Designing a minibinder against pyridoxine 5'-phosphate synthase

The target was pyridoxine 5'-phosphate synthase from Bacteroidota.

Target sequence: MTRLSININKVALMRNARGGNIPSVETFAKHLMEFNVDGITVHPRPDARHIRWSDVEMLKQIMKDYHGELNIEGYPTDDFVQFVCDIQPEQCTLVPDAPDQLTSNHGWDVVSHRDYLKQVTLKLHTYGIRVSLFMDADASKYDGLQDIGVDAVEIYTGPYAEYFVNEGEGALVKLSEAVDRLRNLNLSIHAGHDLNLQNLGPLIKAYSDIKEVSIGQAFVADCLYYGLENTHGLYKRAIAMI

Starting binder: MDYSDLSLKERSKFIVEIFSKIIDKFGFSEYNLVLLFFEDGKLLLRVKINGELKEYIAKDREELYEIVDKVIKEN

Predicted complex (target, then binder):
């Protein structure tokens, strides 16, 4: 069964807009866990544009209390890696986005960063943290993944989502070679970026060995339309389509 | 009361079951929607089927199952 992780950065963004505690990141996270959502993903940045460092500390305690999984994603500066080691989340996702970059739109160049990513992965492993690496849906870029020693690859699904708008399930071909290559490398397959209620079900049905999906902006926006209780149910149903 | 006595985990399971029944038949899109609300001690099912919005009120889960079965059969 594919795990559902909710990226709650946009909840924190909305909270920061007025300087108060509305919406409460804590309350939202507890409600997700009470509805048996599998995990929460956050991307803390040095400027705290949405998630604050103190939010991550609070979320780790919530995840521990509910036996949920916390995933912290970010660019592996020394400060970021040390923070992640201090928190000891269940998973860390390494992204190639420079700290001042607004959005993720490509995966790592593994060959260029092999030694650095290997060192970061080894350090995170000594703290018992699973490591996922953000990669394009392009099998030709997967040379060297085994040397790094990561546990998983999160496939950047932006192109799939974009193509899905006009081609529907025809968009699934965008992922086939990448998924096949990752199966042959015996790596856990994750997926994230631009996934929503329309494109998620077909993705999981076609690639049922995807172990985790991370859903962010679409989930939060759907909560504004349908409410949290309905939205979690719609997404959990979409994942159960195998 | 029936639904209000459920834990949130039990409510989650029920909601997923109801959504599966309707979405498996009609899909989920701008033309086909299903939502469930609990208000004033009753369950409110809101569905859009081929663009037509309808609402149903059930006093409990047993009545809601009957409504869902009827919606599926008649559409």
């Amino acid at each position: 069964m594919t795990r559902l992780s909710i990226n709650i950065n946009k909840v924190a963004l909305m909270r920061n807009a007025r300087g108060g505690n509305i919406p409460s990141v804590e309350t939202f996270a507890k409600h997700l866990m009470e509805f048996n959502v599998d995990g929460i993903t956050v991307h803390p940045r040095p400027d705290a544009r949405h998630i604050r460092w103190s939010d991550v500390e609070m979320l780790k305690q919530i995840m521990k209390d509910y036996h949920g999984e916390l995933n912290i994603e970010g660019y592996p500066t020394d400060d970021f890696v040390q923070f992640v080691c201090d928190i000891q989340p269940e998973q860390c996702t390494l992204v190639p986005d420079a700290p001042d970059q607004l959005t993720s739109n490509h995966g790592w160049d593994v060959v260029s960063h092999r030694d650095y990513l290997k060192q970061v992965t080894l350090k995170l492993h000594t703290y018992g943290i699973r490591v996922s690496l953000f990669m394009d849906a392009d099998a030709s870029k997967y040379d060297g993944l085994q040397d790094i020693g990561v546990d998983a690859v999160e496939i950047y699904t932006g192109p799939y989502a974009e193509y899905f708008v006009n081609e529907g399930e025809g968009a699934l071909v965008k992922l086939s070679e990448a998924v096949d290559r990752l199966r042959n490398l015996n790596l856990s397959i994750h997926a994230g970026h631009d996934l929503n209620l329309q494109n998620l079900g077909p993705l999981i049905k076609a690639y049922s060995d995807i172990k985790e999906v991370s859903i962010g902006q679409a989930f939060v926006a759907d909560c504004l339309y349908y409410g949290l209780e309905n939205t979690h149910g719609l997404y959990k149903r979409a994942i159960a389509m195998i | 009361m029936d639904y209000s006595d459920l834990s949130l985990k039990e409510r989650s399971k029920f909601i997923v079951e109801i959504f599966s029944k309707i979405i498996d038949k009609f899909g989920f899109s701008e033309y086909n929607l299903v939502l469930l609300f609990f208000e004033d001690g009753k369950l409110l099912l809101r569905v859009k089927i081929n663009g037509e919005l309808k609402e149903y009120i059930a006093k409990d889960r047993e009545e809601l199952y009957e409504i869902v079965d009827k919606v599926i059969k008649e559409n």

All structures and binding effects here were computed, not measured.

1. We began with S29D, in a binder loop, and E52K, in its third strand. Neither original residue had a steady contact with the target. The predicted effect on affinity was detrimental, so the starting design stayed. The variant could not be placed on the target with confidence, and the contacts offered no explanation.

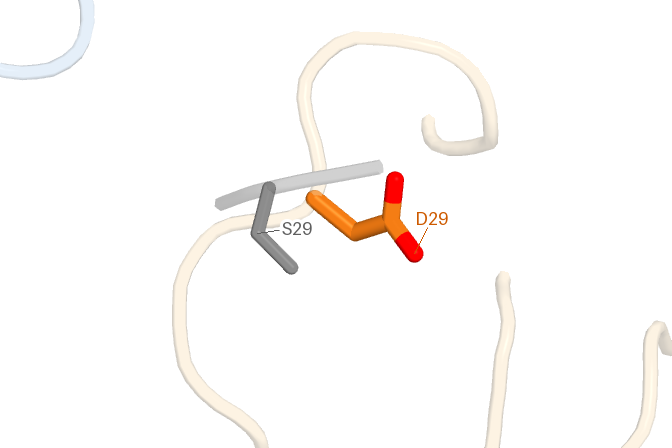
S29D, with no target residue close enough to draw; close-ups show old side chains in gray, new ones in orange and target residues in blue. In every panel, a dashed line is a polar contact in that particular model; only those that persist from model to model count as bonds in the text.

2. Next came L8K and I15Q in the binder's first helix, with L33Q in its first strand. L8 had rested against target E34 and F35, I15 against E229, and L33 against Y226. Here's what these edits did in the model: they raised affinity greatly, and all three were carried forward. K8 kept leucine's contacts and added a salt bridge to target E34, Q15 hydrogen-bonded to target N230, and Q33 only grazed Y226. Elsewhere, binder R11 paired with target E229, F38 settled against that same glutamate, and F19 traded target N230 for R237. Binder Y3 lost its hydrogen bond to E229, and S12 its packing on target H232. Polar side chains probably suited this polar surface better, though no single edit could be credited.

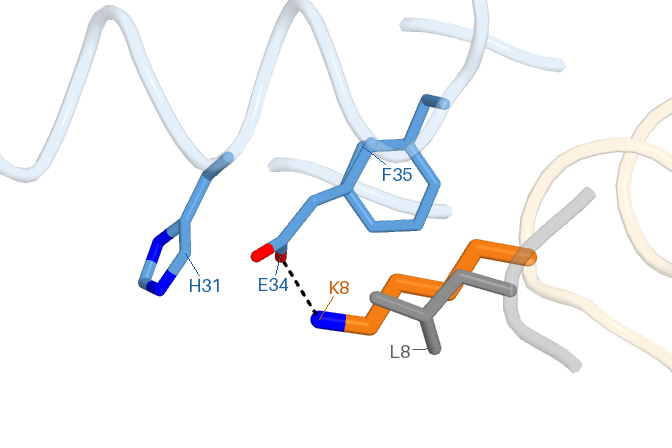
L8K beside target H31, E34 and F35.

3. We then tried K9S in the first helix and R61K in the second. Binder K9 had leaned on target N36, while R61 had no lasting contact. Binding was expected to increase, and this variant became the best design so far. S9 just brushed target E34 and N36, and K61 made no steady contact. A small residue may have fitted this edge more easily, but no new bond explained the gain.

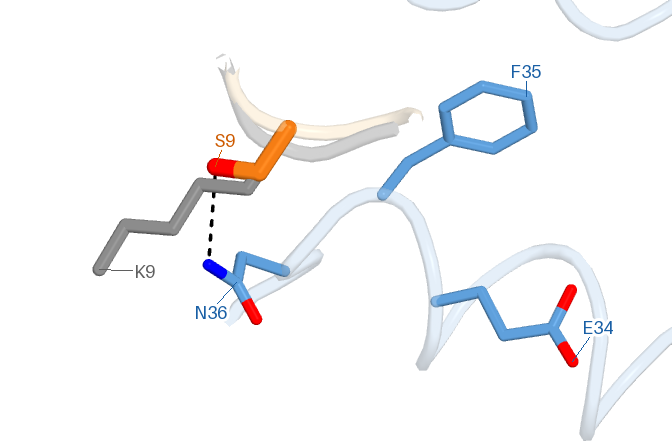
K9S beside target E34, F35 and N36.

4. F19L and F38V replaced two binder aromatics. F19, in the first helix, had covered target G233, L234 and R237, and F38, in the first strand, lay against target E229. Predicted binding after these edits was much weaker, and we kept both phenylalanines. No reliable binding geometry emerged. Glycine leaves room on a helix surface for a broad ring, which leucine may have filled poorly, although F38V could also have been responsible.

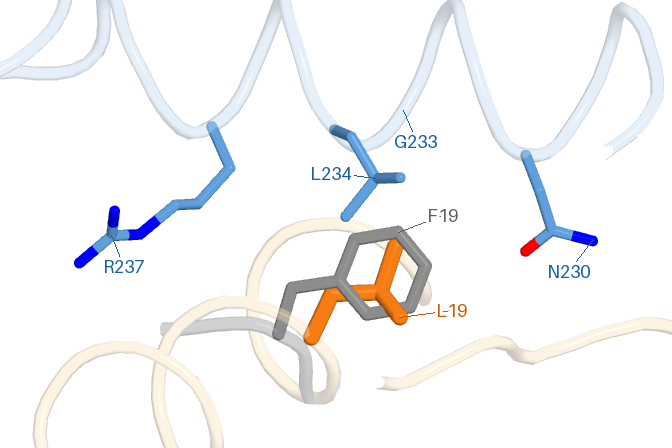
F19L, with the variant laid onto the earlier design's pose, beside target N230, G233, L234 and R237.

5. D5N changed a loop near the binder's start, and V71I its second helix. Neither position had engaged the target steadily. With these edits, the modelled binder held the target about as firmly as the best design so far, and neither was adopted. Both new residues also lacked steady contacts. Binder V16 picked up target I242, to no evident benefit.

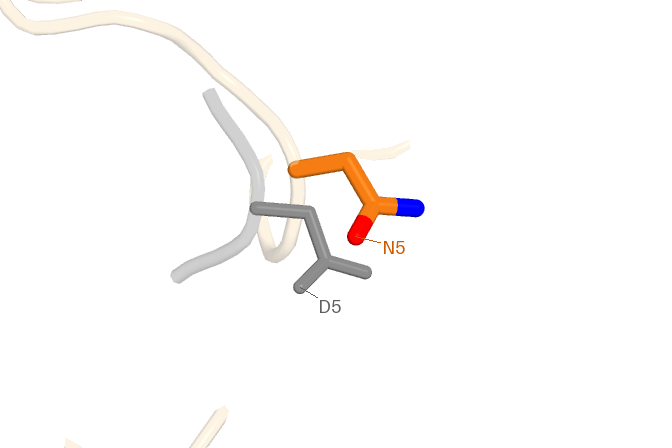
D5N, with no target residue near enough to show.

6. K8E came with L35I and L36M in the first strand. Binder K8 had lain against target E34 and F35, with a salt bridge to E34 and by now a hydrogen bond to H31. Binder L35 touched target Y226 and N230, and the backbone of L36 hydrogen-bonded to N230. In terms of predicted binding, this was a large step backward, and we dropped it. I35 and M36 preserved their contacts, but E8 lost both polar links. Hydrogen bonds from binder S12 to target H232 and from the F28 backbone to target Q198 also vanished. Placing a negative charge beside E34 was a plausible cause, though it was not tested alone.

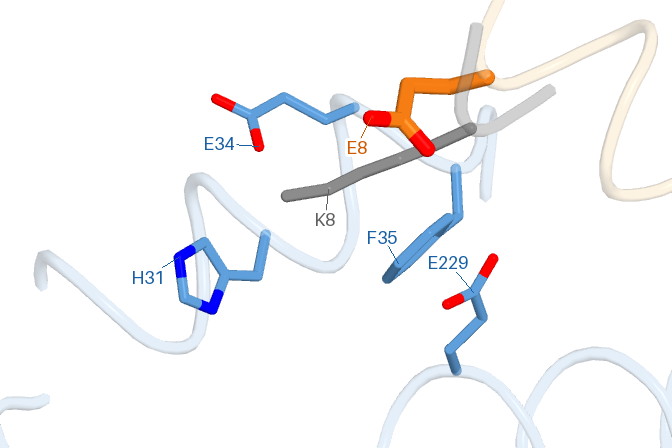
K8E beside target H31, E34, F35 and E229.

7. D40G, in a binder loop, was paired with another try of V71I. Neither old side chain had a regular partner on the target. The expected effect on affinity was essentially none, so the best design so far stood. G40 and I71 formed no steady contacts either, which probably explained the tolerance.

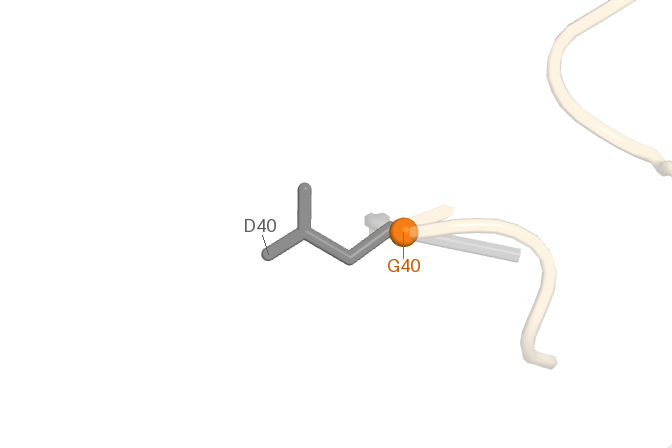
D40G, with no target residue within drawing range.

8. We next combined K8L, S12I and F38H. Binder K8 had engaged target H31, E34 and F35, S12 had hydrogen-bonded to H232, and F38 had rested on E229. These edits lowered computed affinity sharply and were discarded. L8 retained only target F35, I12 pressed against H232 without a hydrogen bond, and H38 lost steady contact. Binder Q15 also let go of target N230. Hydrophobic contact apparently could not replace the polar links, though the loss at binder position 38 may have mattered too.

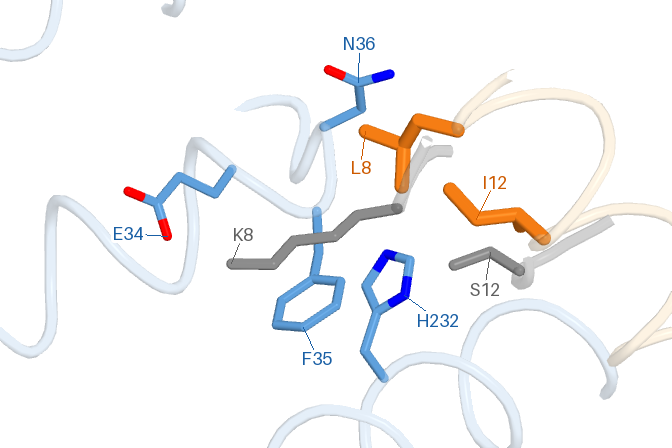
K8L and S12I, with the old binder laid onto the new pose, beside target E34, F35, N36 and H232.

9. M1E, at the binder's tip, was joined by E52K. Neither M1 nor E52 had held on to the target. Binding was expected to decrease relative to the best design so far, and we kept neither edit. The new residues made no steady contacts, so the interface gave no reason for the decline.

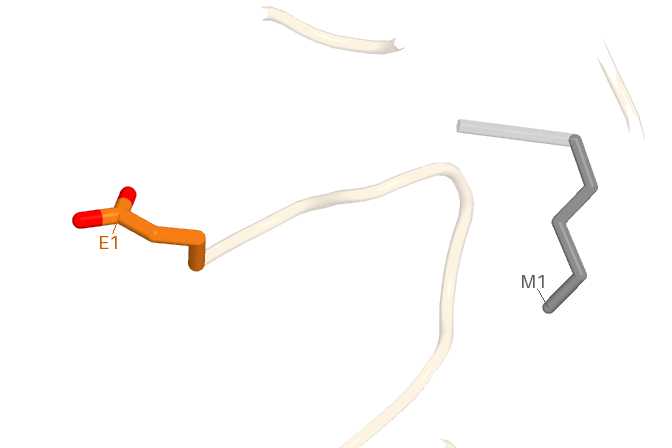
M1E, with the old binder laid onto the new pose and no target residue close enough to draw.

10. M1E was then paired with S29D. Binder M1 had no steady partner, while S29 by now grazed target Q198. Predicted binding afterward was about the same, and the variant was set aside. Neither E1 nor D29 touched the target consistently. Since each had been in a weaker variant alongside E52K, suspicion fell on that shared edit, although it was never tried alone.

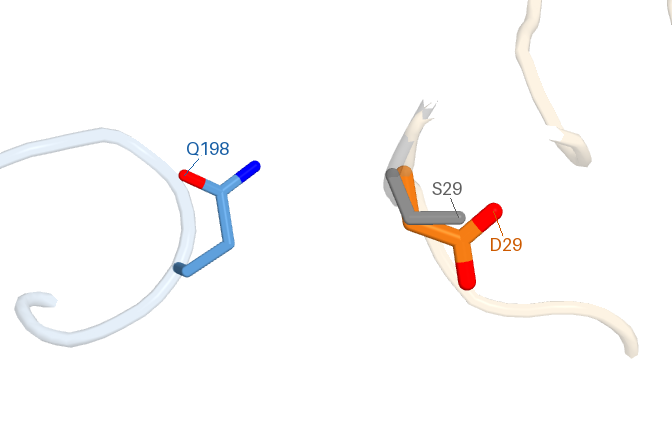
S29D beside target Q198.

11. S12R and L36F altered two hydrogen-bonding positions on the binder. S12 had bonded to target H232, and L36, through its backbone, to target N230. With these edits, the binder was predicted to hold the target far less firmly, and both were rejected. The model found no convincing placement. Arginine, like isoleucine earlier, may have been too bulky for serine's spot, but crowding by F36 was also possible.

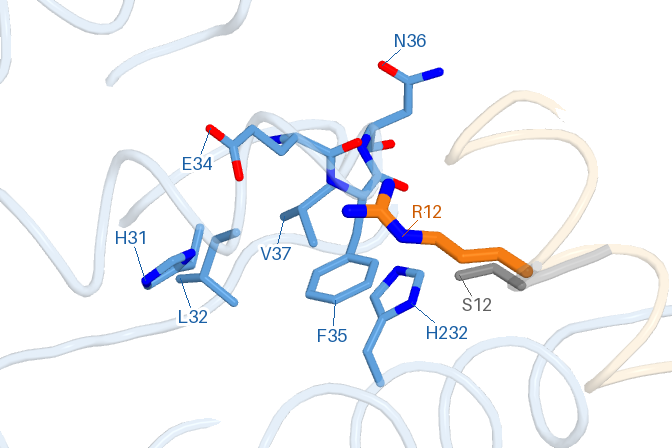
S12R, with the variant laid onto the earlier design's pose, beside target H31, L32, E34, F35, N36, V37 and H232.

12. Then came F28M and F38Y. Binder F28 reached from a loop onto target L197, Y226 and L234, with its backbone bonded to Q198, while F38 lay on target E229. For modelled binding, this was a major setback, and the phenylalanines stayed. M28 touched only L234, and Y38 had no steady contact. The links from binder R11 to target E229 and from Q15 to target N230 were lost as well. Flexible methionine probably covered the hydrophobic patch less well than a ring, though tyrosine's added hydroxyl could have shared the blame.

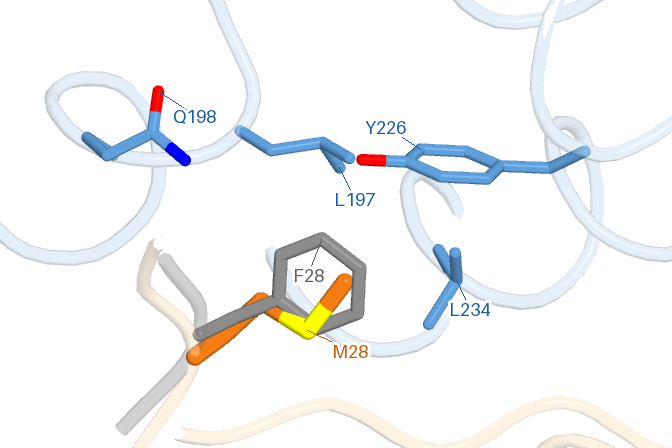
F28M beside target L197, Q198, Y226 and L234.

13. K13E, in the first helix, was combined with S29D. Binder K13 had no persistent contact, and S29 only skimmed target Q198. The predicted effect on affinity was beneficial, and this became the best design so far. Neither E13 nor D29 made a steady contact, so the interface did not explain the gain. S29D had made little difference alongside M1E, which hinted at K13E or at the combination, without settling it.

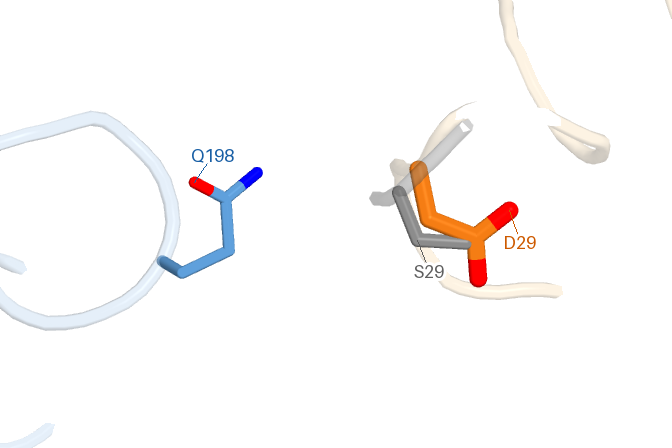
S29D beside target Q198.

14. We tried S9R in the first helix with Q33V and L35D in the first strand. Binder S9 had lightly touched target E34, F35 and N36, Q33 had brushed Y226, and L35 had nestled against Y226 and N230. The edits lowered predicted affinity steeply and were not retained. How this variant would sit on the target was left uncertain. Burying a charged aspartate against Y226 was probably costly, and a long side chain at binder position 9 may have added to the trouble.

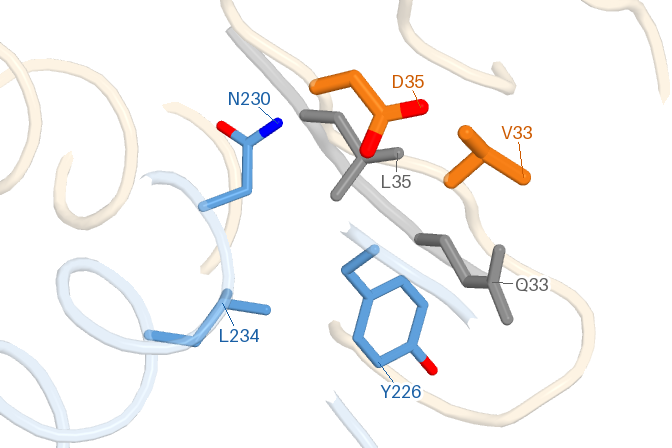
L35D and Q33V beside target Y226, N230 and L234.

15. Y3K and Y65L replaced binder tyrosines in the opening loop and second helix. Neither had a steady target contact at this stage. Binding was expected to stay roughly level with the best design so far, which we kept. K3 and L65 likewise formed no lasting contacts, consistent with positions contributing little to the interface.

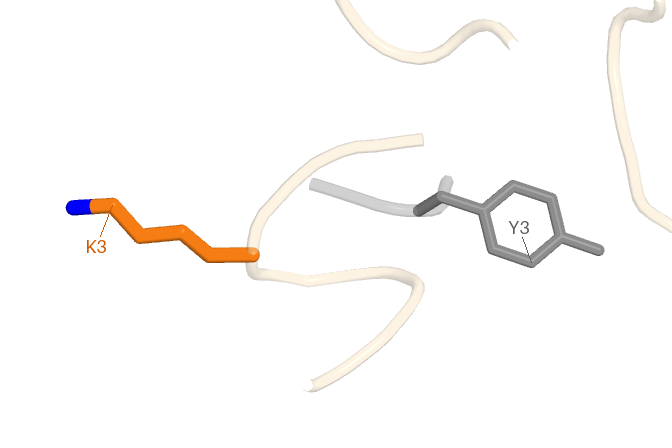
Y3K, with the old binder laid onto the new pose and no target residue near enough to show.

The best design overall was variant 13, carrying L8K, K9S, K13E, I15Q, S29D, L33Q and R61K. It had a confidently modelled interface and was predicted to bind far better than the start.

Final binder: MDYSDLSKSERSEFQVEIFSKIIDKFGFDEYNQVLLFFEDGKLLLRVKINGELKEYIAKDKEELYEIVDKVIKEN

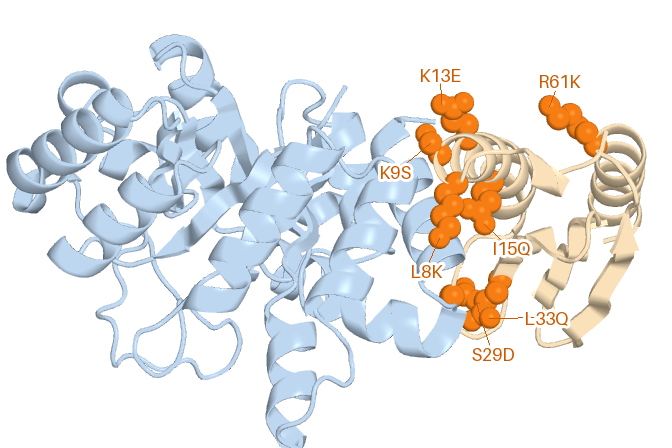
The whole final complex, with the target pale blue, the binder pale orange and side chains that differ from the start as orange spheres.

So what did this target want? The predictions favored a hydrophobic center, with binder F19 over target G233, L234 and R237, F28 on L197, Y226 and L234, and L35 against Y226 and N230. Binder F38 rested on target E229, while V16 and I23 lay along target R237.

Around that center, they favored complementary charges: binder K8 with target E34, R11 with E229, and D24 with R237. Hydrogen bonds joined the binder's small S12 to target H232, its Q15 and L36 backbone to target N230, and its F28 backbone to target Q198.

With the caution that edits always came in groups, the predictions argued against replacing binder F19, F28 or F38, removing the positive charge at position 8, enlarging positions 9 or 12, putting an acid at 35, or reversing the charge at 52.